User: What is the target?

Reply: It is heat shock protein 15, a bacterial RNA-binding protein.

User: These are the sequences.

Target: MDTQRIDKWLWCARFFKTRSLAADAVRGGRALINGQRVKPARTLQPGDTVTVRNPPFEQELTVVALAPSRRSATQARTLYEESPASLARRESLKLQLDAQPQPLRQSEGKLSKRDRRSFEKIRRGQ

Starting binder: MSEEERIKEIIEMYIEDVEDKIKELKKAPKKERRALMREFLIELREQVIEDFKGRNKRLGEFVFEFLKEVFMALVEKYLQ

The predicted pose of the binder on its target:
Amino acid sequence: MDTQRIDKWLWCARFFKTRSLAADAVRGGRALINGQRVKPARTLQPGDTVTVRNPPFEQELTVVALAPSRRSATQARTLYEESPASLARRESLKLQLDAQPQPLRQSEGKLSKRDRRSFEKIRRGQ
Amino acid sequence: MSEEERIKEIIEMYIEDVEDKIKELKKAPKKERRALMREFLIELREQVIEDFKGRNKRLGEFVFEFLKEVFMALVEKYLQ
């Protein structure tokens, strides 16, 4: 196998849950080959650069290998190498996001029976 | 794009995957073909069901069965 469609490669490399979602990402400009927007059917080969945009994160990858099928997460990581600069930017952003204050546990957005009774009392007292 | 056009596009994409798998099976050792076919069909079903779960699960099952029939017909045609 000398070349492979980018949408299938992205799915095999586990960037997207289904082949269809990978195709959507490529069509939407969230995956690029060598800096260029491409159609989902565009083929790639080892040595190509792939940029994957999954805001707020972006990954710059060199294609190392092609895969005939989707395998384990460990095997998927062997299909590419992330550039050192890309990895550093992603890790820095991850640390910034993790350092944000954790919100207190909040309600699920549903009123409890107790809250509903309180609300009904207020409404009637008007 | 209409919902019908989107569904057709998804099916055409998986038909291409089926055709690519046939080419791969032609290159594979004959003793490995049955296992590779089984793995492919399992993965294909999981993808189709996932892609259609927000639309209609029954439609996903119908689409998978159609793709399986196409796959088996191509196996018979090209791997005999």

Where does the binder sit?

Reply: Its first two helices lie against a largely basic patch that includes target residues R5, W11, K17, T18, R19, S20 and R27. All structures and binding outcomes here come from computer models of the complex, not from measurements.

User: The first variant changes E to I at position 9, in the binder's first helix, where E9 forms a salt bridge with target R27. How does it fare?

Reply: It scores below the starting design, and the model finds no reliable placement for it. Isoleucine cannot pair with arginine, so the missing bridge is the likely cause. E9 stays.

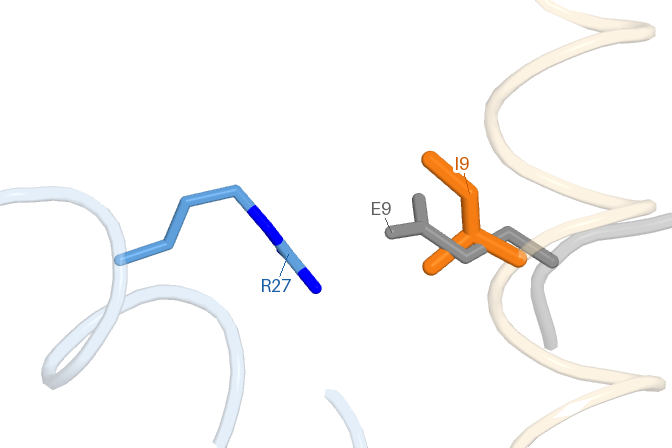
E to I at position 9 beside target R27, with the old side chain gray, the new one orange and target residues blue. Only one of the repeated predictions is pictured each time, with dashes for its possible hydrogen bonds; the text goes by what most predictions agree on, which may be fewer bonds.

User: What about E to V at position 43, in the second helix? E43 only grazes target W11 and R70.

Reply: Predicted binding is essentially unchanged. Valine rests against target W11, a reasonable nonpolar pairing that brings no evident gain, so the change is not kept.

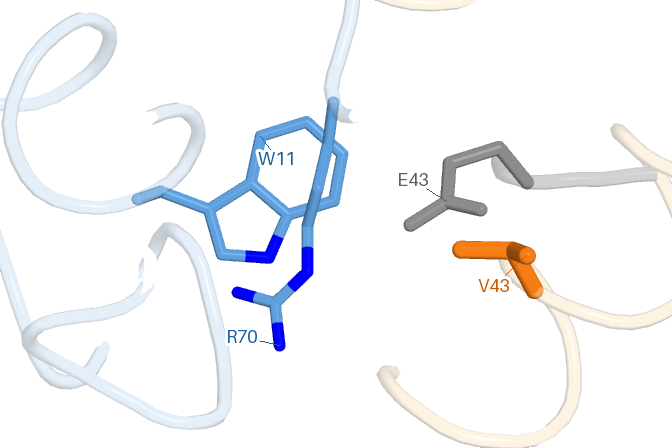
E to V at position 43, with target W11 and R70.

User: Suppose D to T at position 20 comes with D to F at position 51. D20, in the first helix, brushes target K8, while D51, in the second, sits against target T18 and hydrogen-bonds to it.

Reply: The result is a large predicted loss, with no trustworthy complex. Phenylalanine is bulky and cannot make that hydrogen bond, which may explain it, though the threonine could contribute too.

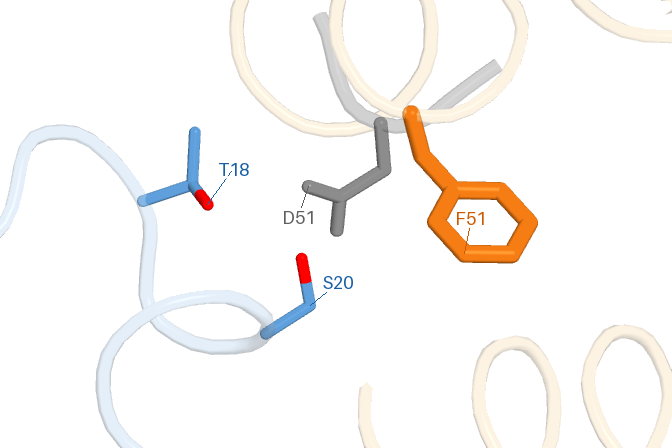
D to F at position 51, with target T18 and S20.

User: And E to I at position 16 with E to K at position 50? E16, in the first helix, bridges to target R5. E50, in the second, lies against target K17 and T18 and pairs with K17's charge.

Reply: This scores far below the starting design, and its placement is uncertain. Removing acids and adding a lysine probably suits this basic surface poorly, but the two effects cannot be separated.

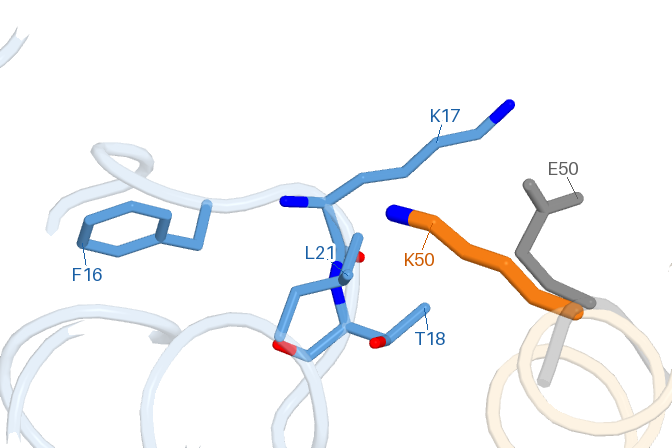
E to K at position 50, overlaid on the earlier design's pose, with target K17, T18 and L21.

User: What if the only change is E to A at position 50, again replacing the partner of target K17 and T18?

Reply: It scores about level with the starting design and is not adopted. Alanine keeps just a faint contact with target T18, so the salt bridge to K17 appears dispensable.

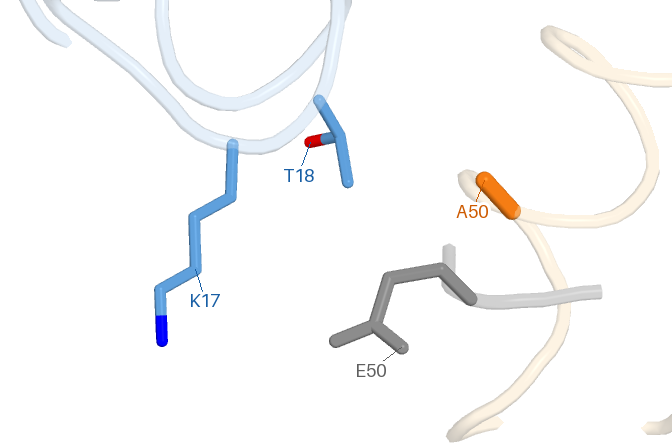
E to A at position 50, with target K17 and T18.

User: How about E to N at position 9 with I to E at position 10? E9 pairs with target R27, and I10 skims target S20.

Reply: The pair is predicted to impair binding, and no dependable arrangement emerges. Asparagine is polar but uncharged, so this fits a need for an acid opposite target R27, although the new glutamate may share the blame.

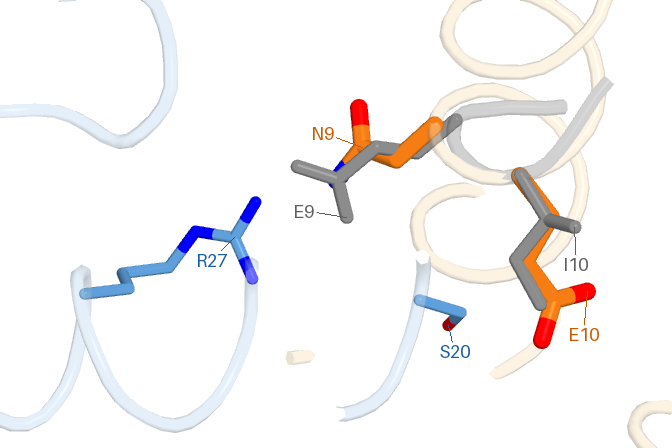
E to N at position 9 and I to E at position 10, overlaid on the earlier design's pose, with target S20 and R27.

User: Take I to R at position 10 with D to N at position 20. The old residues lightly touch target S20 and K8, respectively.

Reply: There is no appreciable predicted gain or loss. The new residues make the same marginal contacts, suggesting that both positions have some latitude here. The starting design is still the best design so far.

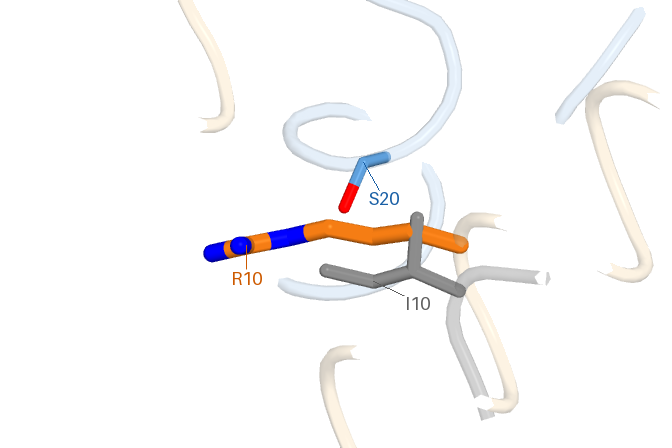
I to R at position 10, with target S20.

User: What happens with M to Y at position 13 and D to Y at position 51? M13, in the first helix, rests against target R19 and S20, and D51 hydrogen-bonds to target T18.

Reply: The variant falls far below the starting design, with no credible docked structure. A ring again replaces the small acid at position 51 and may crowd target T18. That leaves the effect of tyrosine at position 13 unknown.

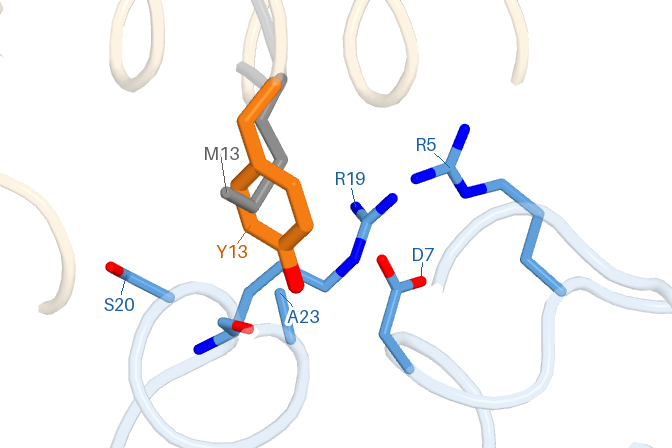
M to Y at position 13, overlaid on the earlier design's pose, with target R19, S20 and A23.

User: Consider Q to Y at position 47 with D to S at position 51. Q47, in the second helix, contacts target W11 and hydrogen-bonds to the backbone of target R19. D51 bonds to target T18.

Reply: These are predicted to impair binding severely, and the model cannot place the binder with confidence. Tyrosine may be too large, or serine too short and lacking the charge. Either could disturb the neighboring hydrogen bonds.

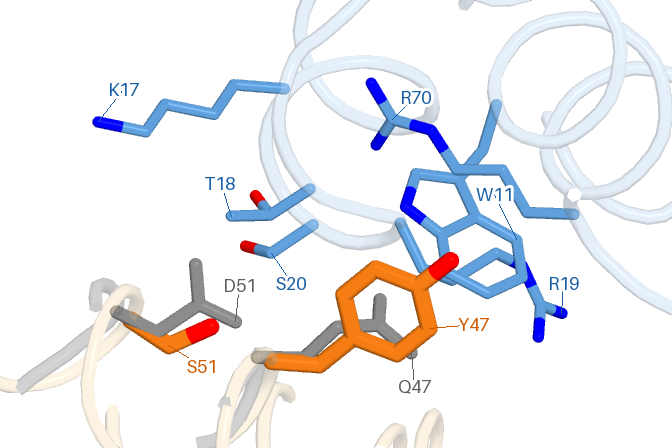
Q to Y at position 47 and D to S at position 51, overlaid on the earlier design's pose, with target W11, T18 and R19.

User: What about M to F at position 13 with R to A at position 34? M13 lies against target R19 and S20. R34, in the second helix, has no lasting contact with the target.

Reply: This brings a large predicted gain and becomes the best design so far. F13 covers target R19 and S20 and also reaches A23, while A34 stays clear of the target. The binder settles differently: its D17 meets target W11 and its E43 bridges to target R14, while the bridges from E16 to target R5 and from D17 to target R19 disappear.

The rigid ring plausibly fills its patch better than methionine does. Dropping an arginine could also help against a basic target, so neither change gets sole credit.

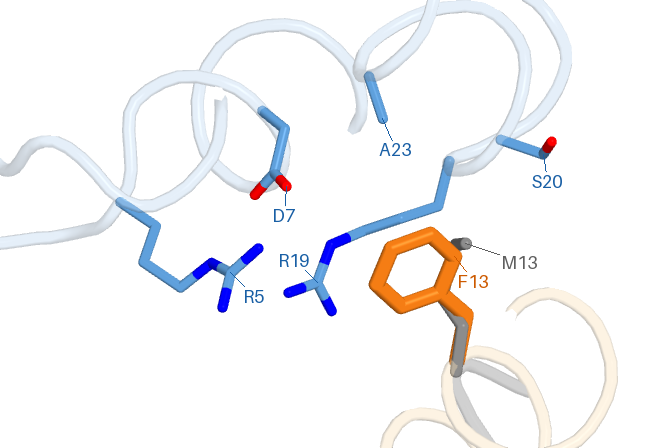
M to F at position 13, with the old binder overlaid on the new pose, near target R19, S20 and A23.

User: On that design, what do E to I at position 9 and E to N at position 43 do? E9 bridges to target R27, and E43 now bridges to target R14.

Reply: They score far below the best design so far, and the complex is poorly defined. Neither replacement offers its arginine a negative charge. The isoleucine already caused a predicted loss alone, and the asparagine may add to it.

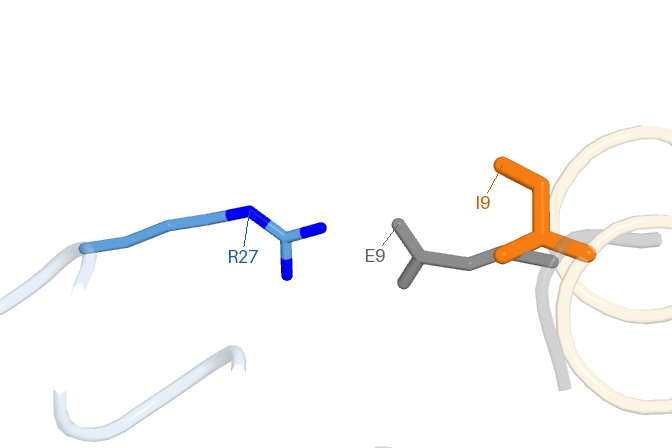
E to I at position 9, overlaid on the earlier design's pose, with target R27.

User: And F to R at position 13 with E to A at position 16? F13 covers target R19, S20 and A23. In the current arrangement, E16 pairs with target K8 and R19.

Reply: A heavy predicted loss follows, without a reliable binding position. The variant puts a positive charge near target R19 and removes an acid that offsets it, so repulsion and lost packing are both plausible.

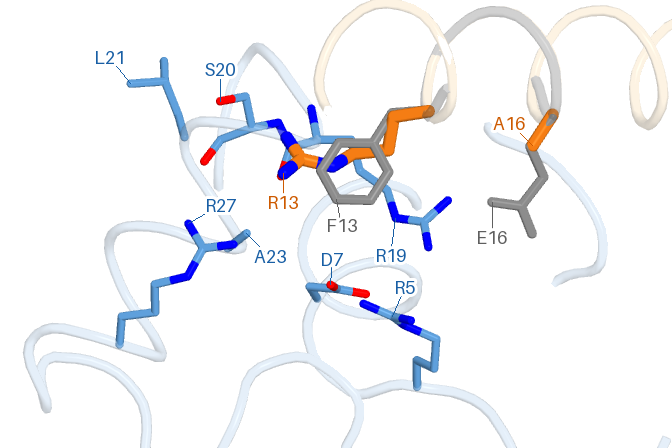
F to R at position 13 and E to A at position 16, overlaid on the earlier design's pose, with target R19, S20 and A23.

User: How does E to F at position 16 fare alongside E to Q at position 24? E16 bridges to target K8 and R19, and E24, further along the first helix, hydrogen-bonds to target S69.

Reply: It scores far lower, and the model settles on no convincing complex. Glutamine can still hydrogen-bond, whereas phenylalanine cannot form salt bridges. That makes position 16 the likelier cause, though both changes remove negative charge.

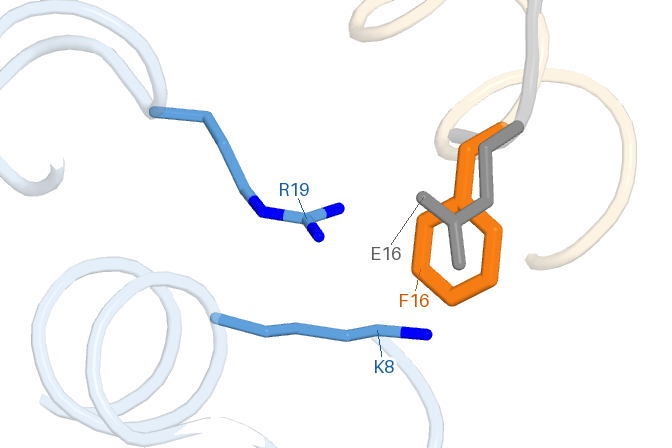
E to F at position 16, overlaid on the earlier design's pose, with target K8 and R19.

User: Suppose E to L at position 24 joins Q to Y at position 47. E24 bonds to target S69, while Q47 now hydrogen-bonds to target W11 and touches T18.

Reply: Together they are predicted to impair binding greatly. L24 only grazes target R71. Y47 lies against target W11 and hydrogen-bonds to R70, but the binder moves and its E43 loses the bridge to target R14. The new contacts apparently do not make up for the displaced ones.

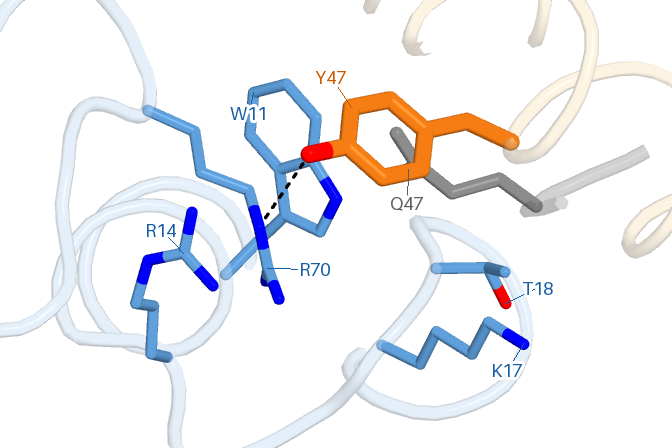
Q to Y at position 47, with target W11, R14, T18 and R70.

User: What about E to W at position 9 with E to F at position 50? E9 pairs with target R27, and E50 rests along target K17, T18 and L21.

Reply: The predicted loss is large, and the binder's placement is unresolved. Giving up the bridge to target R27 is again a likely factor, and the bulky rings may also fit poorly.

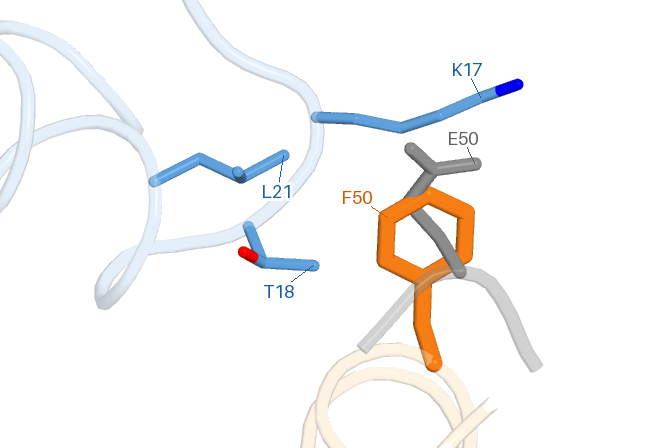
E to F at position 50, with target K17, T18 and L21.

User: And M to Q at position 1 with E to D at position 50? M1, at the binder's tip, brushes target R27, and E50 contacts target K17, T18 and L21.

Reply: This scores far below the best design so far and yields no dependable complex. The contacts do not readily explain it, since aspartate keeps the charge and alanine was tolerated in the starting design. E50's longer chain may matter more in the current arrangement, or the change at the tip may be responsible.

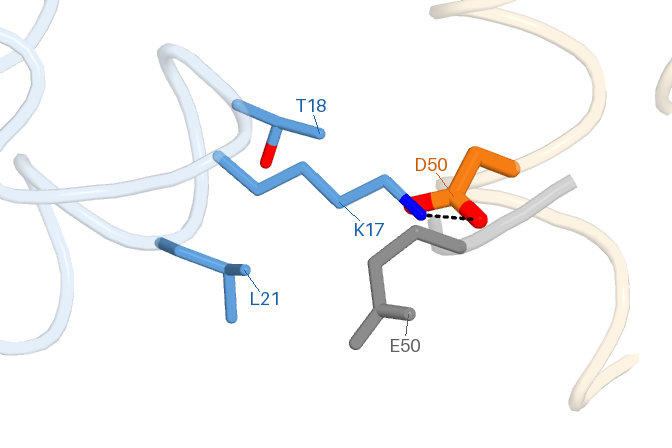
E to D at position 50, with target K17, T18 and L21.

User: What does F to S at position 40 do? F40 is in the second helix and makes no consistent contact with the target.

Reply: It is predicted to improve binding, making this the best design so far. S40 has no consistent target contact either, but the binder sits somewhat differently. The effect is presumably indirect, perhaps through how the helices settle without the large ring.

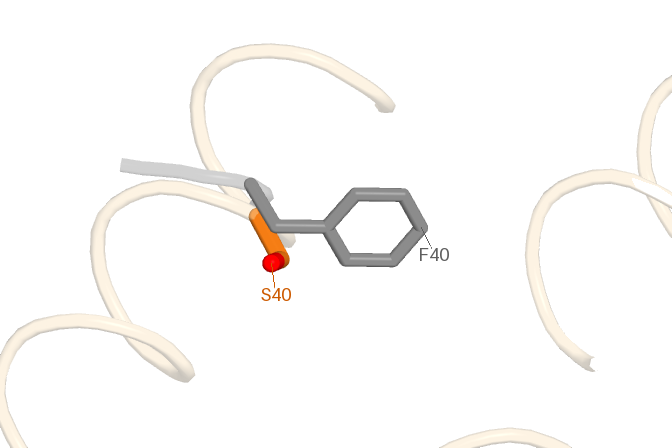
F to S at position 40, with no target residue near enough to be drawn.

User: From there, what about Q to G at position 47? Q47 hydrogen-bonds to target W11 and nestles against W11 and T18.

Reply: That gives a large predicted loss. Glycine hardly reaches target T18, and the binder repositions. Its Y14 now touches target W11 and bonds to the backbone of R19, and its D17 pairs with target K8. Meanwhile, binder I10, E16 and E50 lose contact with target S20, K8 and L21, respectively. Glycine probably leaves a gap at W11 and may also loosen the helix.

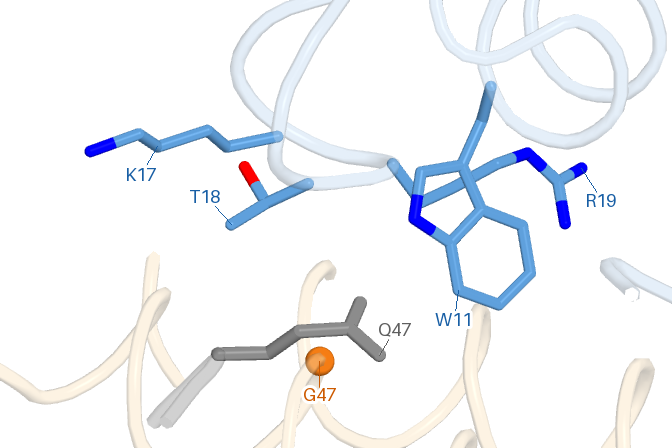
Q to G at position 47, with target W11, T18 and R19.

User: How about V to I at position 18 with Q to E at position 47? V18, in the first helix, has no regular target contact, and Q47 holds target W11 and T18.

Reply: This variant scores above the best design so far and replaces it. I18 stays off the target, while E47 keeps the hydrogen bond to target W11 and the packing against W11 and T18. Binder D17 gains bridges to target K8 and R19, and binder K21 bonds to the backbone of target R70. Binder I10 leaves target S20, and binder E16 leaves target K8.

Glutamate preserves glutamine's shape while adding a charge suited to this surface. That may explain the gain, though isoleucine could help within the binder.

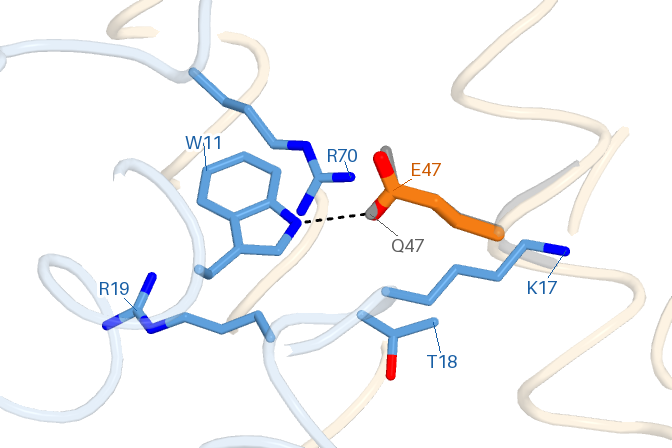
Q to E at position 47, with target W11, K17, T18, R19 and R70.

User: Which design is best overall?

Reply: That last one, which scores far above the start and has a confidently modeled interface. It carries M to F at position 13, V to I at position 18, R to A at position 34, F to S at position 40 and Q to E at position 47.

Final binder: MSEEERIKEIIEFYIEDIEDKIKELKKAPKKERAALMRESLIELREEVIEDFKGRNKRLGEFVFEFLKEVFMALVEKYLQ

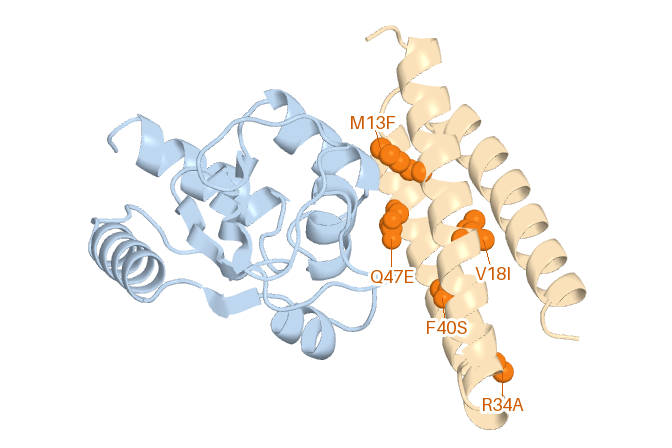
The final complex, with the target pale blue, the binder pale orange and side chains that differ from the start as orange spheres.

User: So what does this target want from a binder?

Reply: The predictions favor an acidic face around a phenylalanine. On the binder's first helix, F13 covers target R19, S20 and A23, and E9 pairs with target R27. Binder E16, D17 and D20 share target K8 and R19, while E24 meets target S69 and R71.

On the second helix, they favor glutamate, or glutamine before it, at position 47 against target W11 and T18. They also favor keeping D51 for its hydrogen bond to target T18. Binder E43 pairs with target R14 and E50 lies along target K17, T18 and L21, though both could be replaced in the starting design.

They argue against removing the acid at position 9 or placing glycine at 47, each a predicted loss by itself. Evidence from paired changes also cautions against replacing E16 or D51, putting tyrosine at 47, or introducing a positive charge at 13 or 50.